The target was a NusG family transcription termination/antitermination protein from Enterobacteriaceae. Its binding site was a largely hydrophobic surface formed by loops, parts of strands and one face of a helix, with acidic side chains among the nonpolar ones.

Target sequence: MKGQKQFYLLQCSPHFHQSVLLQLSRSGIAYYNPVIRTFYKRRDCSAYRGQIMPMFPGYVFVLLDFEVVHPSCFTRMKNVYGLVSFGEYPAEVPLSVINEVALLNKSNFC

The starting design was a helical minibinder of 69 residues: ESILEKLFRKLGASFLLLFFERNKKYFLRVLKERKGLISQIYSYIDQIKNEKKREELKKFFDEMVREIQ

The two are predicted to dock like this:
Amino acid sequence: MKGQKQFYLLQCSPHFHQSVLLQLSRSGIAYYNPVIRTFYKRRDCSAYRGQIMPMFPGYVFVLLDFEVVHPSCFTRMKNVYGLVSFGEYPAEVPLSVINEVALLNKSNFC
Amino acid sequence: ESILEKLFRKLGASFLLLFFERNKKYFLRVLKERKGLISQIYSYIDQIKNEKKREELKKFFDEMVREIQ
Repeated sequence: MKGQKQFYLLQCSPHFHQSVLLQLSRSGIAYYNPVIRTFYKRRDCSAYRGQIMPMFPGYVFVLLDFEVVHPSCFTRMKNVYGLVSFGEYPAEVPLSVINEVALLNKSNFC
Repeated sequence: ESILEKLFRKLGASFLLLFFERNKKYFLRVLKERKGLISQIYSYIDQIKNEKKREELKKFFDEMVREIQ
């Protein structure tokens, strides 16, 4: 059946991860970007400075229907390397995996 | 570090089994074309510290290797 959306894994530059999320939003592409809360510059230097970071820097789960969104659109996105693939076939991410990641994200803390 | 290694660290070997089972047809095709990847995959599997999960994943890939021969 055509027109069914599936999750895939988008690879992008970790340094520009947030700007890639903005590009996805502007393109109307639904995504799931799990995050973790981290503390950096340890308490000795900068106590209690928290930061929200991607759980998987440089990777975003994207919900796509290839009848609507042609994969070539990602080759033109700045700082996007493409979809994680087996050869020329984008790898599908089972919904059960998305659910497991969401459970981890719910219980994550520094 | 590959995305599979990152996902394995966070989610465990059950994720890898589900992921590869979902994409088995395409994964088998890649393995037939690039048999050098087989040794790389086993190398990643051998780094798994949980013995039970390491053996489960190893059995899965042993089956896949037999299917391409």

Each trial was made from, and compared with, the best design so far. All structures and all changes in binding came from computation, not from measurement.

In trial 1, F19L in the binder's second helix ranked worse than the starting design. The F19 ring had rested against target F86 and A91. Leucine may have covered this patch less well, but the variant could not be placed reliably, so its contacts were unknown.

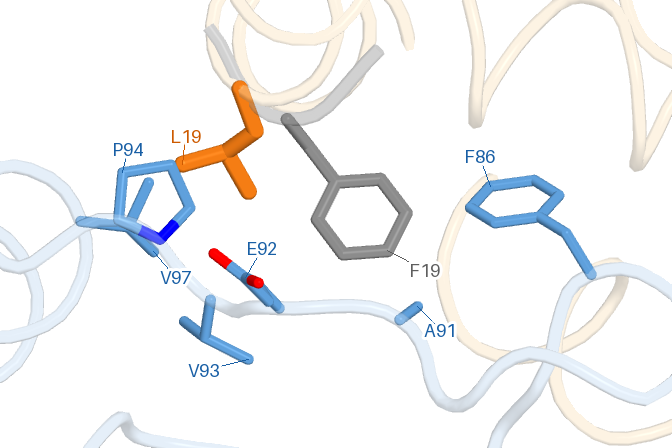
F19L overlaid on the earlier pose near target F86, A91 and P94, with the old side chain gray, the new one orange and target residues blue. These views use one predicted model apiece and draw its polar contacts as dashes; some don't hold up in repeat predictions, and the text doesn't count them.

Trial 2 combined R22I and Y26F, and predicted binding was reduced. Binder R22 had formed a hydrogen bond with target Q6 and a salt bridge with E92, while binder Y26 lay against target Y89. Isoleucine can make neither polar interaction, a plausible cost, although the new arrangement was uncertain and the edits were not separated.

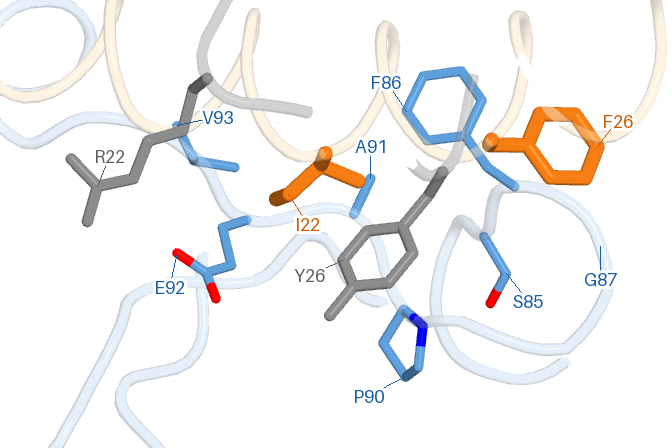
R22I and Y26F overlaid on the earlier pose, with target F86, P90, A91 and E92.

With I3L and L7A, trial 3 gave an expected weaker binder. In the binder's first helix, I3 had sat among target L9, F56, Y59 and V84, and L7 had met target F56. No dependable model emerged, but reshaping one side chain and shortening the other may have loosened this hydrophobic cluster.

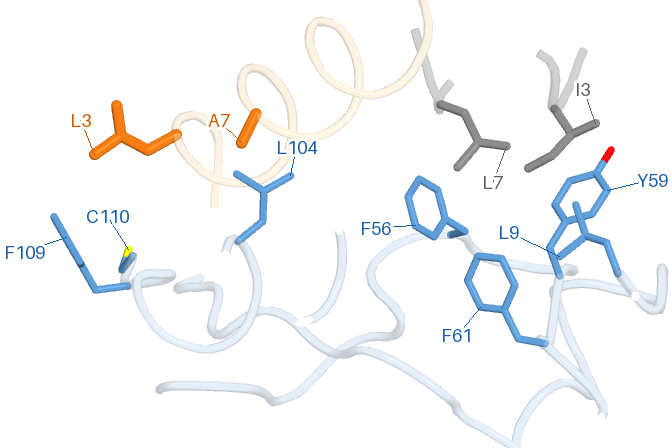
I3L and L7A superimposed on the earlier pose, near target L9, F56 and Y59.

The L11M and F20Y pair of trial 4 ranked worse. Binder loop residue L11 had touched E100, V101 and L104 on the target helix, and binder F20 had touched target F86. The variant's position was unresolved, and the contacts did not show which edit mattered.

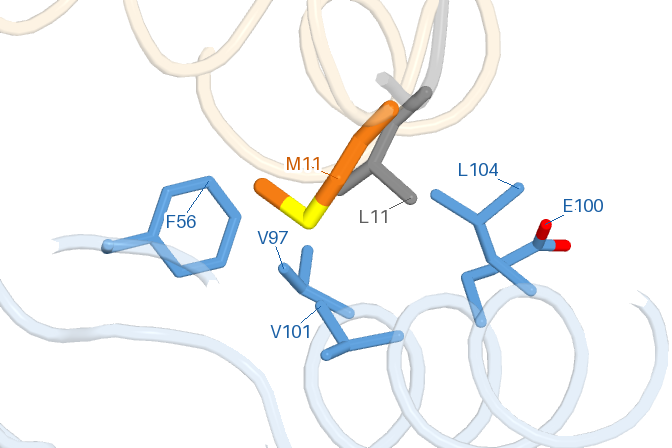
L11M with target F56, E100, V101 and L104.

Trial 5 introduced F19A and N23D, which weakened predicted binding. Both original residues had contacted target F86 and A91, and N23 also hydrogen-bonded to the backbone of target E92. Removing the ring or bringing a negative charge near E92 could each have been costly, though no reliable structure was available to check.

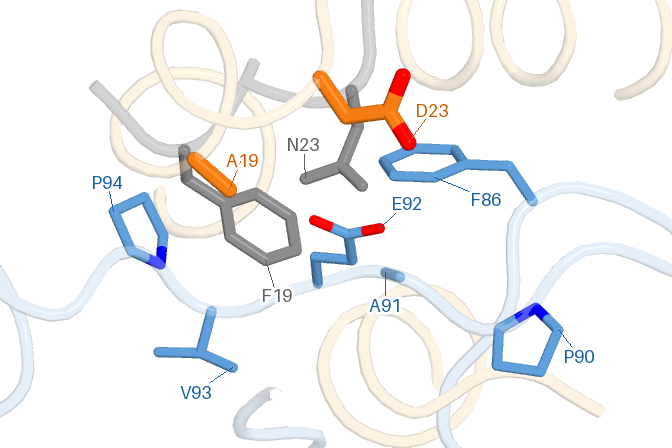
F19A and N23D overlaid on the earlier pose, beside target F86, A91 and E92.

In trial 6, F27Y reduced predicted binding. Binder F27 had leaned on target F86. The added hydroxyl may have been poorly suited to this nonpolar contact, but its surroundings could not be modelled with confidence.

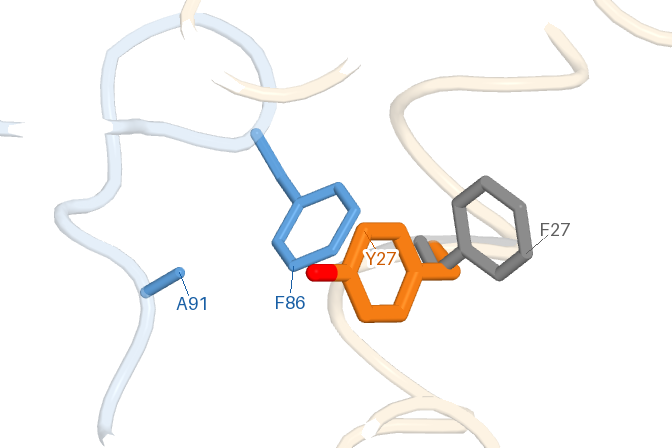
F27Y superimposed on the earlier pose, with target F86 and A91.

L11Y, in trial 7, ranked worse and left the binder's placement uncertain. Tyrosine, like the earlier methionine, departs from the compact, branched shape of leucine, which may have fitted better against target E100, V101 and L104.

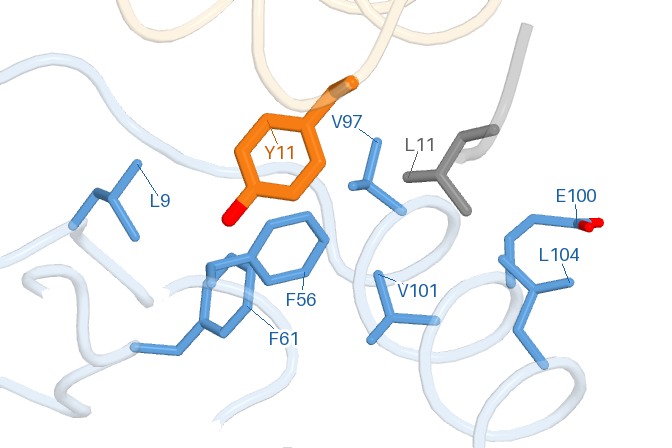
L11Y overlaid on the earlier pose, near target F56, E100, V101 and L104.

Trial 8 paired N23Y with R29A, and predicted binding was weaker. The edits removed both the amide that bonded to the target E92 backbone and the arginine that lay against and hydrogen-bonded to target Y89. Without a trustworthy model of the variant, neither loss could be singled out.

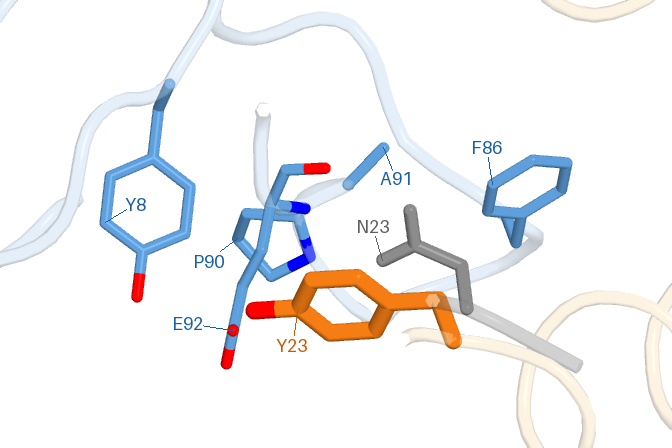
N23Y superimposed on the earlier pose, with target F86, P90, A91 and E92.

Trial 9 paired L18A with Y26K, and predicted binding was improved. Binder L18 had rested on target V97, whereas A18 only grazed P94, S96 and V97. Binder K26 kept the tyrosine's contact with target Y89, reached F86, hydrogen-bonded to the P90 backbone and formed a salt bridge with E92. Elsewhere, binder R29 lost its hydrogen bond to target Y89. Lysine plausibly suited this loop because its hydrocarbon stem can lie along aromatic rings while its charged tip meets oxygen atoms. Neither edit was tested alone, however, and both were carried forward.

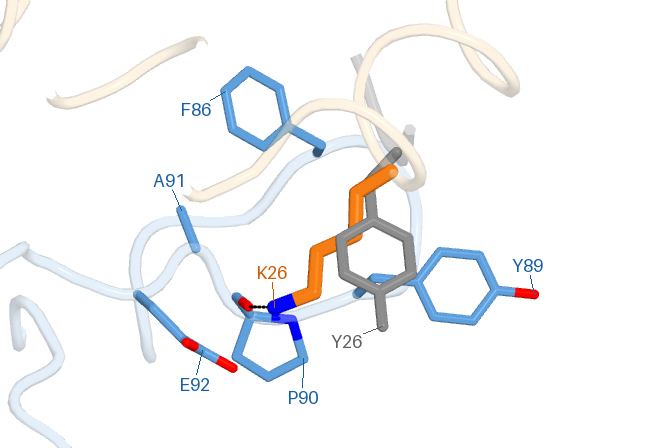
Y26K with target F86, Y89, P90 and E92.

In trial 10, F27D ranked worse than this new best design so far. A short, charged side chain replaced the ring next to target F86, probably sacrificing hydrophobic contact, although the resulting complex was poorly defined.

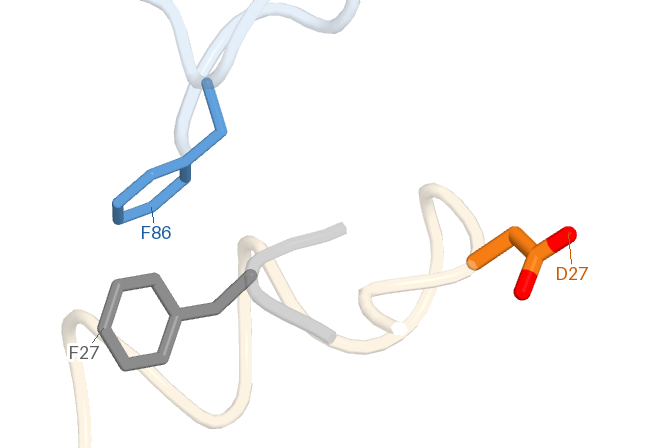
F27D overlaid on the earlier pose, beside target F86.

The R22N variant of trial 11 was expected to be a weaker binder. Arginine had spanned target Q6, E92 and P94. The new contacts could not be established, but asparagine, like the isoleucine tried before, lacks the reach and positive charge that this position appeared to need.

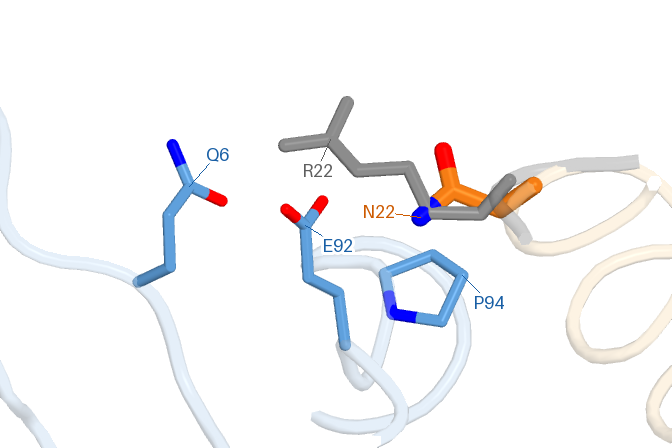
R22N with target Q6, E92 and P94.

N23E in trial 12 ranked far worse. Binder N23 had fitted against target F86 and A91 while bonding to the E92 backbone. Glutamate is longer, cannot donate a side-chain hydrogen bond and might be repelled by E92. These remained inferences, since no binding geometry was reliably predicted.

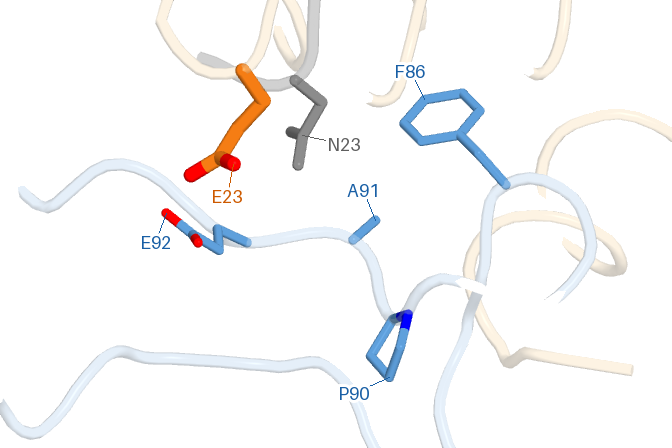
N23E superimposed on the earlier pose, near target F86, A91 and E92.

F15A in trial 13 made predicted binding much stronger. Binder F15 had contacted target V97; A15 contacted both V97 and E100, and the backbone of binder G12 gained a hydrogen bond to E100. Contacts lapsed between binder L11, F20 and N23 and target V101, F86 and E92, respectively, although N23 kept its hydrogen bond to the E92 backbone. Removing the bulky ring probably let the start of the second helix settle closer to the target helix. The edit was carried forward.

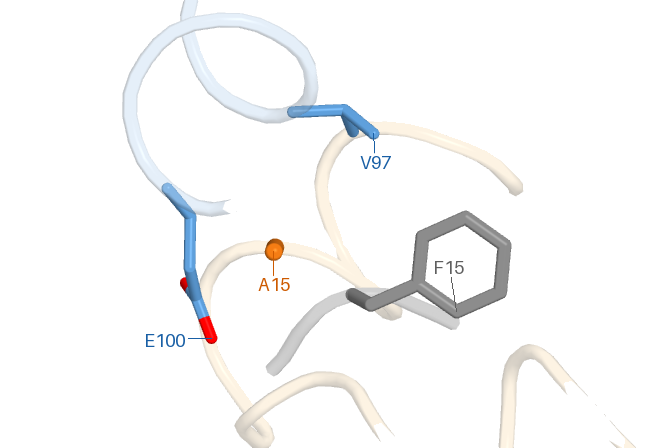
F15A with target V97 and E100.

Trial 14 tested F19I, which greatly reduced predicted binding. Binder F19 had by then lain against target F86, A91 and P94, while I19 merely brushed E92, P94 and V97. The contacts that had lapsed with F15A returned, and binder G12 and A15 lost their hold on target E100. Together with the leucine and alanine variants, this suggested that position 19 needed a broad aromatic ring.

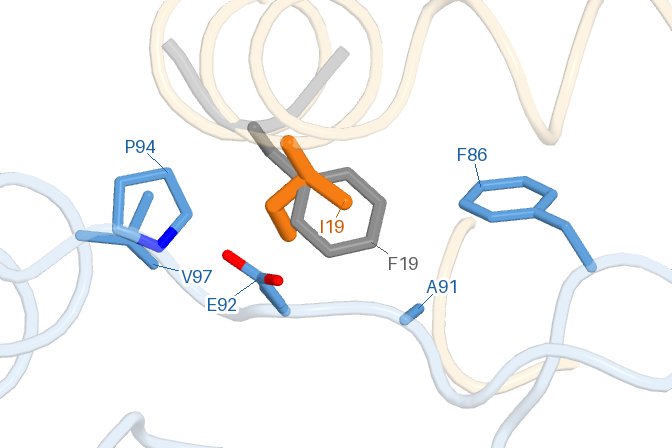
F19I with target F86, A91, E92, P94 and V97.

In trial 15, I3F with F20M ranked far worse. Binder F3 retained target L9 and Y59 and exchanged V84 for F56 and F61, while binder M20 met target F86 more fully than F20 had. Binder K6 and L11 also gained contacts. However, binder G12 and R22 lost their hydrogen bonds to target E100 and Q6, and binder A15 parted from E100. The pair may have shifted the binder, adding nonpolar contact at the expense of well-placed polar bonds.

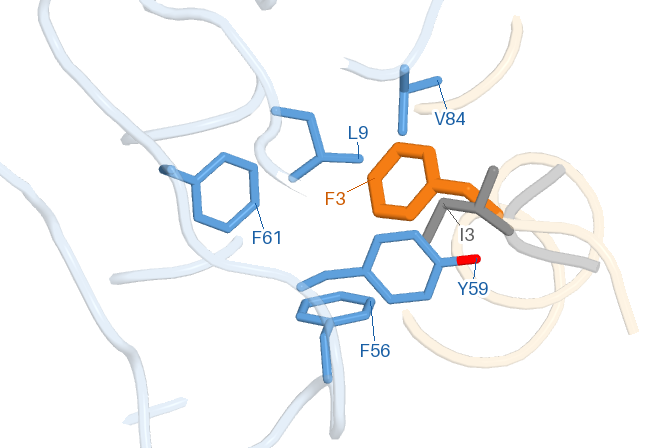
I3F with target L9, F56, Y59, F61 and V84.

With N23S in trial 16, predicted binding was much weaker. The variant had no well-supported position on the target. Serine may have been too short to reach the target E92 backbone while filling the space beside F86 and A91. Considered with aspartate, tyrosine and glutamate, it pointed to a need for both the size and the amide of asparagine.

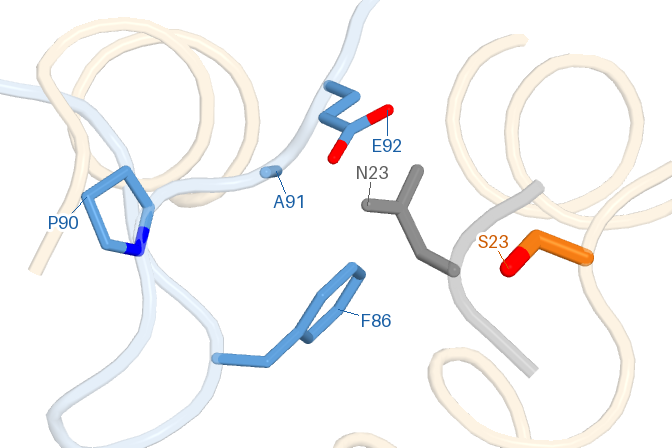
N23S overlaid on the earlier pose, with target F86, A91 and E92.

G12Y, in trial 17, ranked worse. Binder Y12 preserved the backbone hydrogen bond to target E100 and also lay against that residue, so the contacts did not explain the result. Glycine's backbone freedom may have suited this binder loop.

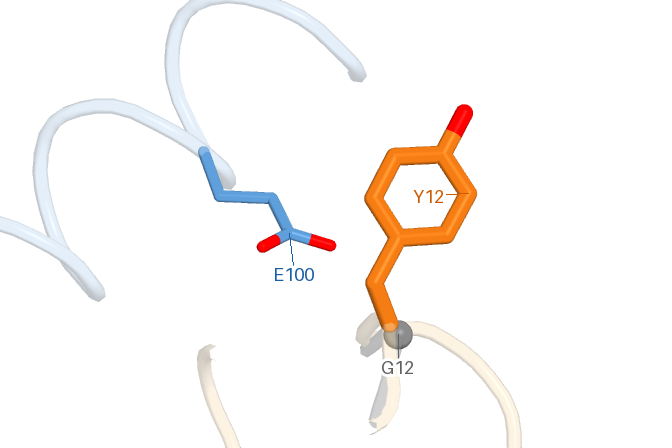
G12Y beside target E100.

Trial 18 made the edit I3V, and the variant was expected to be a much weaker binder. Binder V3 still touched target Y59 and V84 but no longer reached L9. Valine is only one carbon smaller, and the paired edits with leucine and phenylalanine had also ranked worse, so this pocket appeared sensitive to both length and shape.

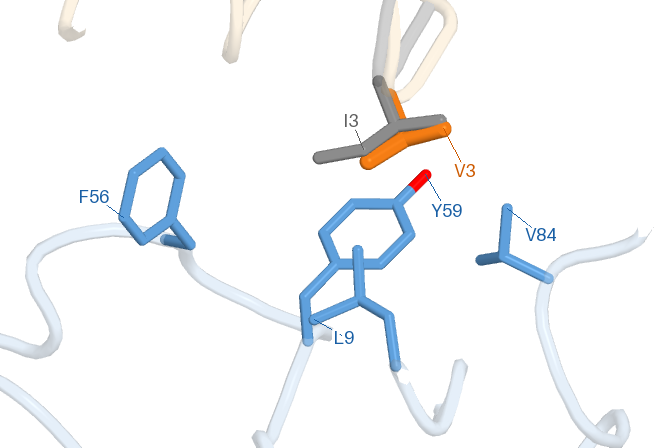
I3V with target L9, F56, Y59 and V84.

Trial 19 applied F27Y to the best design so far, and predicted binding was reduced, as it had been in the starting design. Binder Y27 contacted target F86 just as phenylalanine had, leaving the difference unexplained by contacts. Partial burial of the hydroxyl was one possible cost.

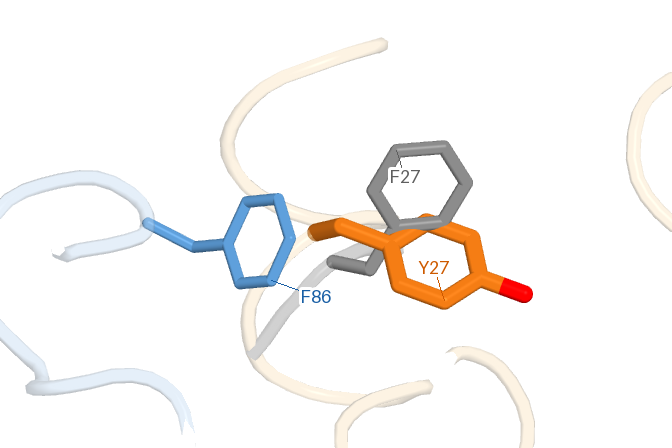
F27Y beside target F86.

The best design overall carried F15A, L18A and Y26K. It ranked far better than the starting design, and its interface was predicted with confidence.

Final sequence: ESILEKLFRKLGASALLAFFERNKKKFLRVLKERKGLISQIYSYIDQIKNEKKREELKKFFDEMVREIQ

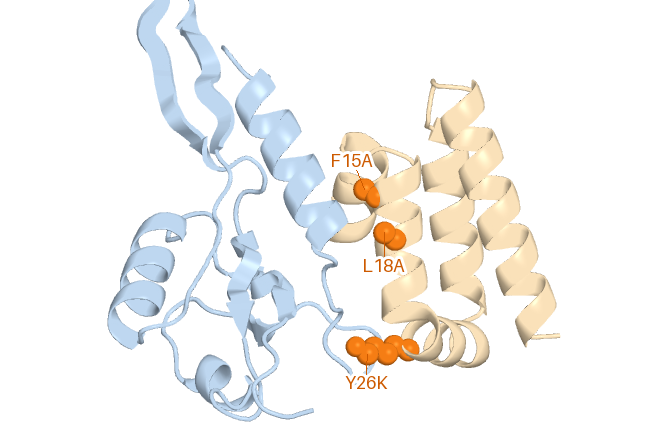
The whole final complex, with the target pale blue, the binder pale orange and the side chains that differ from the start as orange spheres.

The predictions favored closely fitted hydrophobic side chains at two parts of the target. Binder I3 filled the pocket of target L9, Y59 and V84, with binder L7 and K10 covering nearby F56. Binder F19, F27 and V30 gathered around target F86, with phenylalanine preferred at both 19 and 27. Along the same target loop, the favored polar residues were a long, positive R22 reaching target Q6 and E92, and a neutral N23 amide bonding to the E92 backbone. Binder K26, favored together with A18, linked target P90 and E92. Facing target V97 and E100, small residues were preferred: alanine at binder position 15 and glycine at 12.

The predictions argued against bulky rings at binder positions 12 and 15, tyrosine at 11, aliphatic replacements at 19, polar groups at 27, shorter uncharged residues at 22, and every tested departure from I3 or N23, some of which were seen only in paired edits. Additional contact alone did not ensure stronger predicted binding.